The target is bovine nuclear factor of activated T-cells, cytoplasmic 1 (NFATC1).

Target sequence: PSLPALDWQLPSHSGPYELRIEVQPKSHHRAHYETEGSRGAVKASAGGHPSVQLHGYVESEPLTLQLFIGTADDRLLRPHAFYQVHRITGKTVSTASHEAVVCSTKVLEIPLLPENNMRATIDCAGILKLRNSDIELRKGETDIGRKNTRVRLVFRVHIPQPNGRTLSLQVASNPIECSQRSA

Starting antibody Fv, numbered sequentially along each chain: VH: QVQLQESGPGLVKPSETLSLTCTVSGGSISSYYVHWVRQAPGKGLEWLGVIYYSGSTDYNTPFTSRLTISVDTSKNQFSLKLSSVTAADTAVYYCARGYRYDWSAYFDYWGQGTLVTVSS VL: EIVLTQSPDFQSVTPKEKVTITCRASQSIGSSIHWYQQKPDQSPKLLIKYASQSFSGIPSRFSGSGSGTDFTLTINSLEAEDAATYYCHQSSSLPYTFGQGTKLEIK

Backbone model:
């Protein structure tokens, strides 16, 4: 595939286009283990859900917004080793989505529709905590779990260009604390 | 050229499970979302659900407890199972294609349909 | 869920006449509406996607218009082969829904 690897650093703005998080997630979201019931979708501080919009796109074809869980405390943004996105479905979820796997990272694919001004409400995404036995550590990583509990929602869009090339944009949310606590 | 074809038993007894297969030819099914739509005799179209290339599904609300849609990528086949059927489930069942990169916004290819009658 | 209401349910028409079929959505769906033709004992066939975009190979007499909640399928100069049932379909949100259908017959 010709798309950038998930750990490549991509801009949020290029030419006429800007990928922007219009409504940020709450700073805290209790993640669940695979063996537990879902903790529901990530929410926004003022109620509702996060939203993301691609500005500058004037064509009539839908695009795909990718979402994965990225690091919050690393110098470079990359897929989080301990958390992955989890697809939320049900009667209260209006945004279509599906899961894909890219190099061991779960990615949600979410439509960006021209009739919605290329804006998506992220009511379809939860956060799954991986068990230690399911975690593949990168070279040099030895501490799994306890200290690395902050994440960001990372969004990408790939925009086909008339010359056949693809322009890729990325934006990350404010940090989200995923640990269980009563603060 | 992409073609879809439904197959399965045309007669199912009440309370049993309706089981259908949609076979896709003319391309890999990893590029498609497959929808199931049914039409009771003399009635309109009713969307049942969708399966994405990843195996994830969305079902229409009345069917969430009875409907299972699945995929077998090695056979280029999609399956529909509807449990606890009644006479109200008598219909022509269609599978229809949504292209991955169009987000299944419209159904450009449909199977020919298969009539399933629920009767004692 | 978004309800699509078509009008009329049935219409008997004369060849070469202009035919207009409407579809009204219970809430705004932008342009996420698609039109299908279904002849007896056949599968539906896509005519118009995204309110007004003609699908490949569809005769130019078929056209669509509208946005928001009110949509129209127009057949300019009806031909005998256009006798069929027509459905609108929204893809703005799950669950996807269809209108109840409009049956056209030739006088």
């Amino acid at each position: 595939p010709s798309l950038p690897a998930l750990d490549w650093q991509l801009p949020s703005h290029s030419g006429p286009y800007e990928l922007r998080i219009e409504v940020q997630p709450k700073s805290h979201h209790r993640a669940h283990y695979e063996t537990e019931g879902s903790r529901g979708a990530v929410k926004a501080s003022a109620g509702g859900h996060p939203s993301v919009q691609l500005h500058g796109y004037v064509e009539s074809e839908p695009l795909t917004l990718q979402l994965f869980i990225g690091t919050a405390d690393d110098r470079l943004l990359r897929p989080h080793a301990f958390y992955q996105v989890h697809r939320i479905t049900g009667k209260t979820v209006s945004t279509a989505s599906h899961e894909a796997v890219v190099c061991s990272t779960k990615v949600l694919e979410i439509p960006l529709l021209p009739e919605n001004n290329m804006r998506a409400t992220i009511d379809c995404a939860g956060i799954l905590k991986l068990r230690n036995s399911d975690i593949e550590l990168r070279k040099g990583e030895t501490d799994i779990g306890r200290k690395n509990t902050r994440v960001r929602l990372v969004f990408r869009v790939h925009i086909p260009q008339p010359n056949g090339r693809t322009l890729s944009l990325q934006v990350a949310s404010n940090p989200i604390e995923c640990s269980q606590r009563s603060a | 050229q992409v073609q879809l074809q439904e197959s399965g038993p045309g007669l199912v007894k009440p309370s049993e499970t309706l089981s259908l297969t949609c076979t896709v030819s003319g391309g890999s099914i990893s590029s498609y979302y497959v929808h199931w739509v049914r039409q009771a005799p003399g009635k309109g179209l009713e969307w049942l659900g969708v399966i994405y290339y990843s195996g994830s599904t969305d079902y229409n609300t009345p069917f969430t407890s009875r409907l299972t849609i699945s995929v077998d990528t090695s056979k280029n086949q999609f399956s529909l199972k509807l449990s606890s059927v009644t006479a109200a489930d008598t219909a022509v069942y269609y599978c229809a294609r949504g292209y991955r990169y169009d987000w299944s916004a419209y159904f450009d290819y449909w199977g020919q349909g298969t009539l399933v009658t629920v009767s004692s | 869920e978004i309800v699509l209401t078509q009008s009329p349910d049935f219409q008997s028409v004369t060849p070469k006449e202009k035919v207009t079929i409407t579809c009204r959505a219970s809430q705004s769906i932008g342009s996420s509406i698609h039109w299908y033709q279904q002849k007896p004992d056949q599968s539906p066939k896509l005519l118009i996607k995204y309110a007004s975009q003609s699908f490949s190979g569809i005769p130019s007499r078929f056209s669509g218009s509208g946005s928001g909640t009110d949509f129209t399928l127009t057949i300019n100069s009806l031909e005998a082969e256009d006798a069929a049932t027509y459905y609108c379909h929204q893809s703005s949100s799950l669950p996807y829904t269809f209108g109840q259908g409009t049956k056209l017959e030739i006088k």

All structures and all effects of sequence changes described here are inferred from computational predictions rather than measured.

The first trial pairs heavy A105G, which removes a methyl group in CDR-H3, with light Y96W, which enlarges an aromatic ring in CDR-L3. The starting design has no reliable placement on the target, so neither original residue has assignable contacts. Once these edits are in the sequence, predicted affinity is just as poor. The variant also lacks a settled pose, and the starting design remains the current lead.

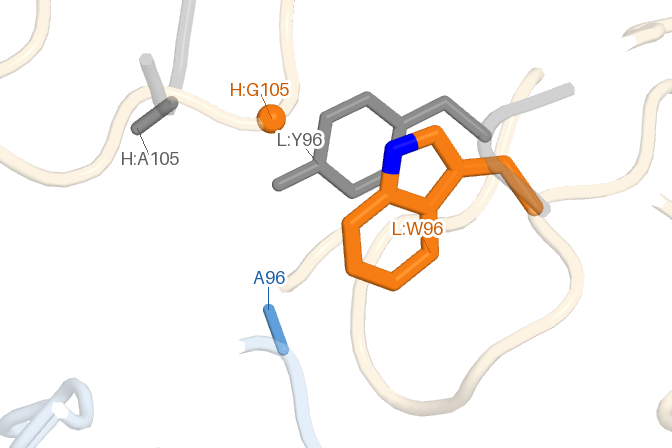
Light Y96W and heavy A105G with target A96, showing old side chains in gray, new ones in orange and target residues in blue. These views use one predicted model apiece and draw its polar contacts as dashes; the description keeps to bonds found in a majority of the models.

The second trial combines heavy A105G with light S91W, replacing a small CDR-L3 hydroxyl with a bulky indole. Given these edits, the model expects binding that is unaltered. Tryptophan offers a broad packing surface, but no dependable interface forms here, and the pair is dropped.

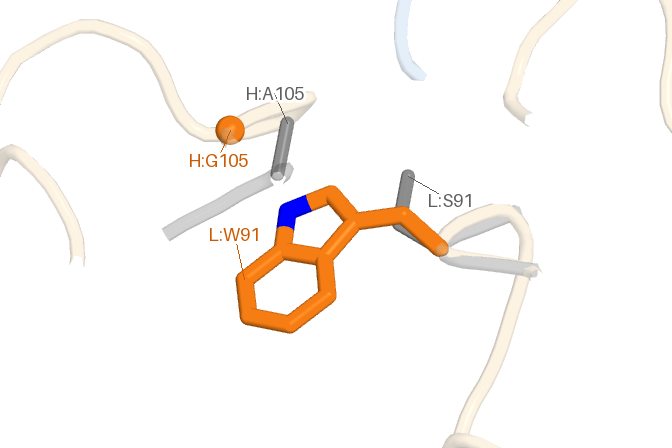
Light S91W and heavy A105G, with the old binder laid onto the new pose and no target residue close enough to draw.

In the third trial, heavy A105G accompanies heavy S31Y, which adds an aromatic ring to CDR-H1. As a result, predicted affinity is neither gained nor lost. The antibody's position remains too uncertain to give the tyrosine a partner, and neither edit is kept.

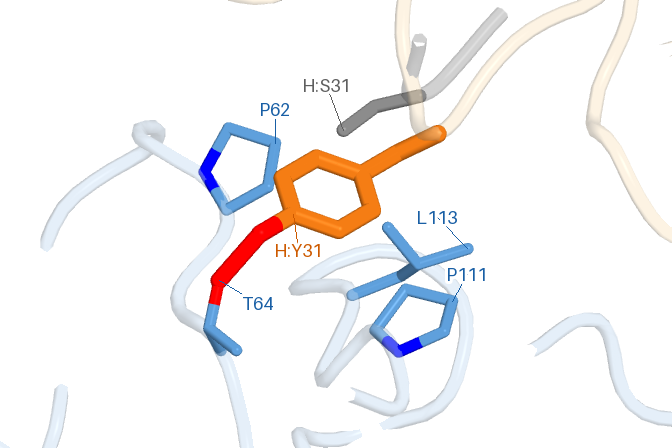
Heavy S31Y with target P62, T64, P111 and L113, the old binder laid onto the new pose.

The fourth trial joins heavy A105G to light S92W, placing tryptophan one position further along CDR-L3. Modelled binding by this variant resembles the poor binding of the current lead, which stays in place. Alongside the glycine, tryptophan thus seems insufficient to anchor the antibody from either light position 91 or 92.

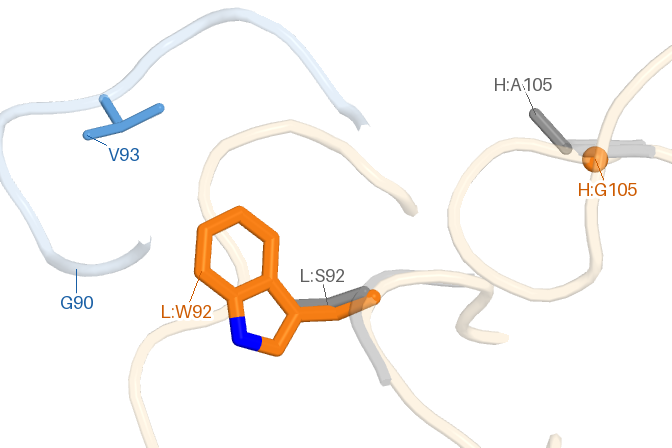
Light S92W and heavy A105G with target G90 and V93, the old binder laid onto the new pose.

The fifth trial couples heavy A105G with light Y50R, exchanging a CDR-L2 ring for a flexible, positively charged side chain. Once both are present, computed affinity is unchanged. No trustworthy pose emerges in which to judge the charge, and the edits are set aside.

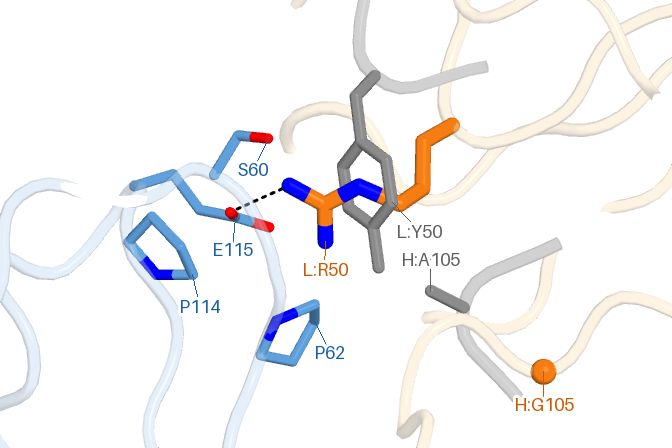
Light Y50R and heavy A105G with target S60, P62, P114 and E115.

The sixth trial takes heavy A105G with light S91H, introducing a polar imidazole into CDR-L3. Given this pair, the model expects binding as poor as before, still without a defined interface. The variant nevertheless becomes the current lead, so both edits carry forward, although no real advantage can be read into either.

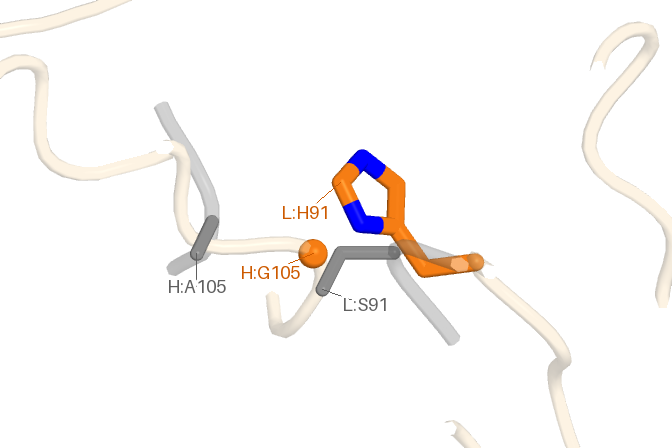
Light S91H and heavy A105G, with no target residue near enough to draw.

The seventh trial makes heavy D102P, which removes a negative charge and constrains the CDR-H3 backbone, and restores serine through light H91S. Neither outgoing residue has established contacts. As a result of these edits, predicted affinity neither rises nor falls. Placement stays unresolved, and the current lead is retained.

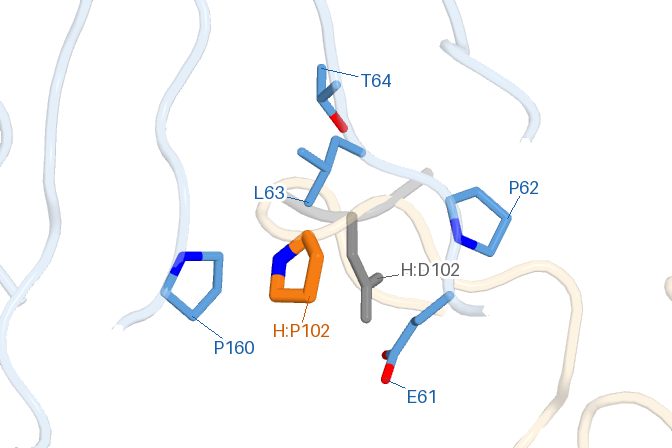
Heavy D102P with target E61, P62, L63, T64 and P160, the old binder laid onto the new pose.

The eighth trial installs adjacent tyrosines in CDR-L3 through light H91Y and light S92Y. Predicted binding by this variant is as weak as that of the current lead. Tyrosines can both pack and form hydrogen bonds, but in this background they produce no convincing pose and are not adopted.

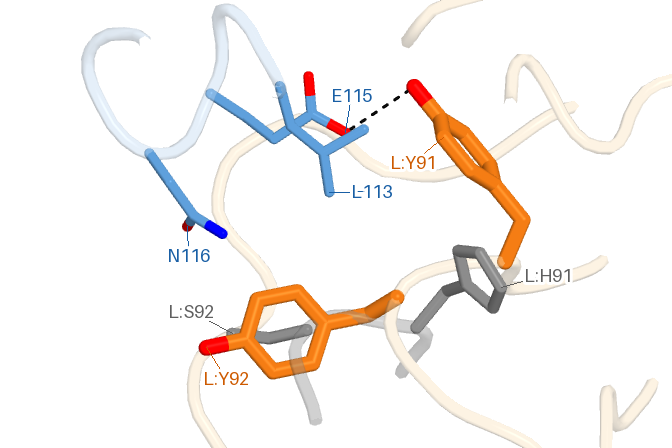
Light H91Y and light S92Y with target L113, E115 and N116.

The ninth trial replaces two rings with serines, through heavy Y101S in CDR-H3 and light H91S. Once these edits are made, expected affinity is about the same. Reducing bulk leaves the binding site uncertain, and the current lead stands.

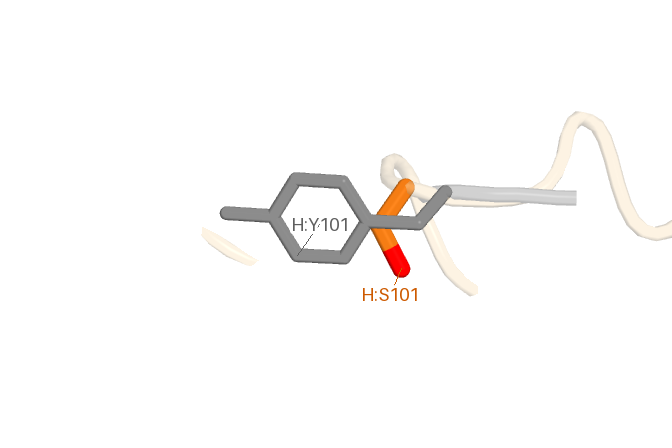
Heavy Y101S, with no target residue within drawing distance.

The tenth trial combines light H91S with heavy Y53R, which trades a CDR-H2 ring for a positive charge. Given these edits, the model expects equally poor binding, and neither is kept. Because both designs lack a reliable pose, the tie says little about which side chain would suit a formed interface.

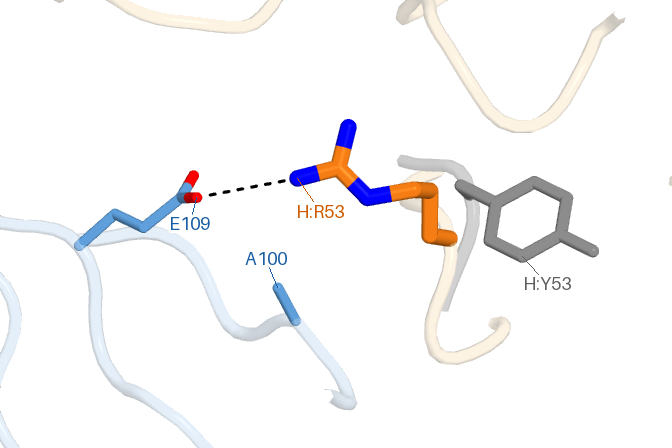
Heavy Y53R with target A100 and E109, the old binder laid onto the new pose.

The eleventh trial edits four loops: heavy S56D in CDR-H2, light S32N in CDR-L1, light Q53R in CDR-L2 and light S92Y in CDR-L3. None of the old residues has an identifiable target partner. As a result of these edits, a large amount of predicted affinity is gained, and all four pass into the current lead.

The antibody now takes a defined position. Heavy D56 lies against target R87 and H98, both on strands, and forms a hydrogen bond to the backbone of target E99. A carboxylate plausibly suits this site because it can accept a backbone hydrogen bond near a positive arginine. On a target loop, E115 meets light N32 and N116 meets light Y92, while light R53 makes no consistent contact. Holding the target with both chains may be what fixes the orientation. No single edit can be credited, however, and light S92Y brought no gain when paired with light H91Y in the eighth trial.

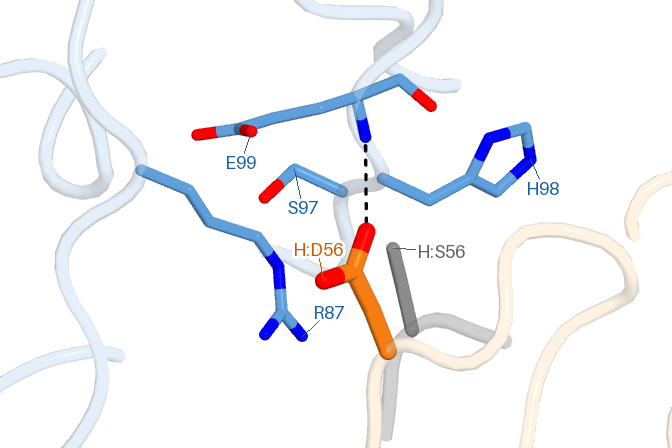
Heavy S56D with target R87, S97, H98 and E99.

The twelfth trial introduces heavy S104R and the reversion heavy G105A in CDR-H3, together with light H91Y. None of the outgoing residues touches the target consistently. Predicted binding by this variant clearly surpasses that of the current lead, and all three edits carry forward.

Heavy R104 forms a salt bridge with target E115, hydrogen bonds to the backbone of target S60, and rests against target P62, L113 and E115. Light Y91 also lies against target L113 and E115 and hydrogen bonds to the glutamate, whereas heavy A105 has no steady partner. Arginine and tyrosine probably fit because each reaches further than its predecessor, covering the leucine with its body while offering a polar tip to the acid. Elsewhere, heavy W103 gains contact with target S97, light L94 with target A96, and light N32 hydrogen bonds to target N116, while light Y50 loses its contact with target E115. The edits' contributions cannot be separated, but comparison with the eighth trial suggests that the two CDR-L3 tyrosines need support from other positions.

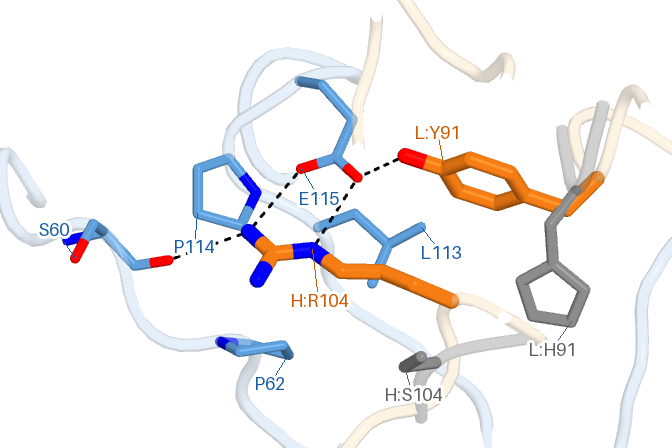
Heavy S104R and light H91Y with target S60, P62, L113, P114 and E115.

The thirteenth trial makes heavy R104L and, in CDR-L3, light L94Q. The arginine links target S60 and E115, while the leucine sits against target S94 and A96 and shares a backbone hydrogen bond with that serine. Once these edits are in the sequence, predicted affinity is far lower, and they are discarded. The defined pose disappears. Leucine at heavy 104 cannot supply the salt bridge or a side-chain hydrogen bond, and glutamine at light 94 brings a polar amide to a partly nonpolar contact. Either change, or both, could explain the loss.

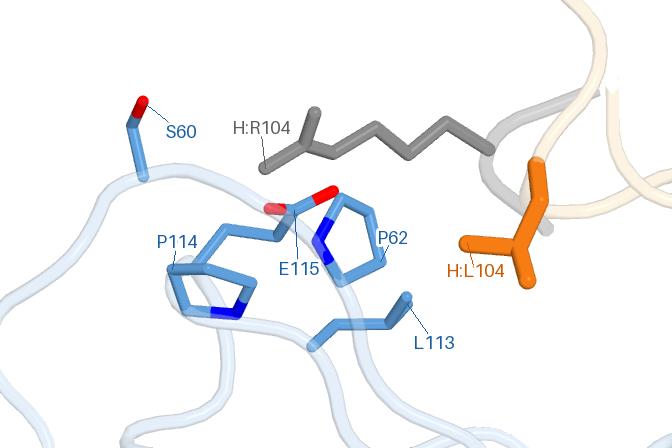
Heavy R104L with target S60, P62, L113, P114 and E115.

The fourteenth trial combines heavy Y101S, light R53K and light Y96W. Heavy Y101 only grazes target P62, light Y96 just reaches target A96, and light R53 has no regular partner. Given these edits, the model expects greatly diminished binding, so the current lead is kept. The antibody can no longer be placed reliably, which such slight contacts do not explain. The tyrosines may help shape the CDR3 loops, but this is conjecture, and the edits are not tested separately.

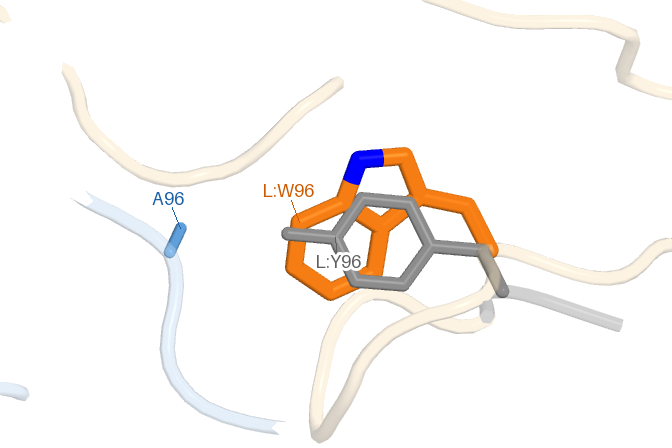
Light Y96W with target A96.

The fifteenth trial brings together heavy D102I, light S31K in CDR-L1 and light Y92H. Heavy D102 and light S31 make marginal contact with target P62 and E115, respectively, and light Y92 rests on target N116. As a result of these edits, much predicted affinity is lost, and none is retained. The antibody adopts a different pose, with heavy I102 against target E61 and P160, light K31 against target S60, and light H92 only brushing target E115. The new hydrophobic side chain, the added positive charge or the smaller ring may each disturb the earlier arrangement, and the new contacts apparently do not compensate.

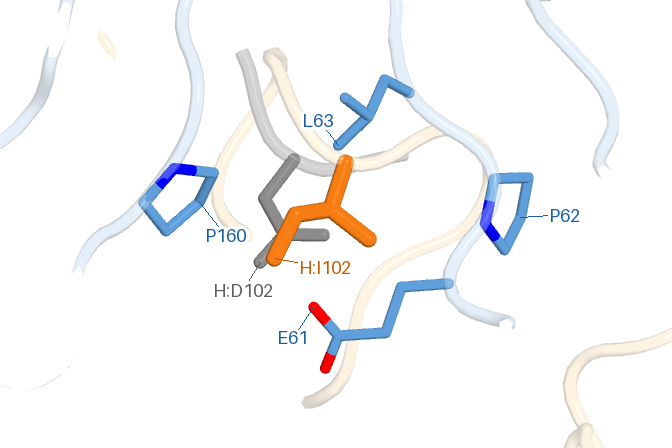
Heavy D102I with target E61, P62, L63 and P160, the old binder laid onto the new pose.

The best design overall comes from the twelfth trial. It carries heavy S56D and S104R with light S32N, Q53R, S91Y and S92Y, has a confidently modelled interface, and is predicted to bind far better than the starting antibody.

Final sequence: VH: QVQLQESGPGLVKPSETLSLTCTVSGGSISSYYVHWVRQAPGKGLEWLGVIYYSGDTDYNTPFTSRLTISVDTSKNQFSLKLSSVTAADTAVYYCARGYRYDWRAYFDYWGQGTLVTVSS VL: EIVLTQSPDFQSVTPKEKVTITCRASQSIGSNIHWYQQKPDQSPKLLIKYASRSFSGIPSRFSGSGSGTDFTLTINSLEAEDAATYYCHQYYSLPYTFGQGTKLEIK

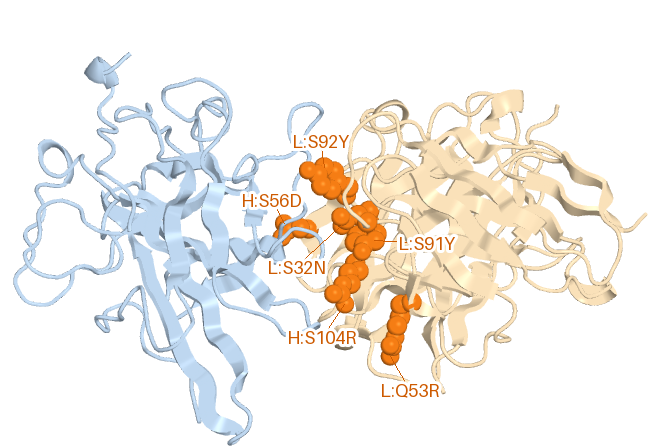
The whole final complex, with the target in pale blue, the binder in pale orange and side chains that differ from the start as orange spheres.

The predictions favor a binder that engages the target's strands and loops together. On the strands, they favor aromatic residues around target H98, supplied by heavy Y33, Y52, Y53 and W103. Heavy Y33 hydrogen bonds to that histidine and heavy Y53 to target E109. Heavy W103 spreads across target A96 to H98 and E109 to P111 and hydrogen bonds to target T64, although its importance is inferred from contacts alone. Acidic side chains suit target R87, which lies against heavy D56 and forms a salt bridge with heavy D58.

At the target loop from L113 to N116, the predictions favor side chains that combine packing with hydrogen bonding: arginine at heavy 104 and tyrosine at light 91 for target L113 and E115, with light N32 and Y92 sharing target N116. They also favor a nonpolar leucine at light 94, beside target S94 and A96. The changes to avoid, each tested only as a group, are removing the heavy 104 charge while making light 94 polar, altering heavy Y101 and light Y96 along with light R53, and replacing heavy D102 and light Y92 along with light S31. Even residues that scarcely touch this target should not be assumed free to change.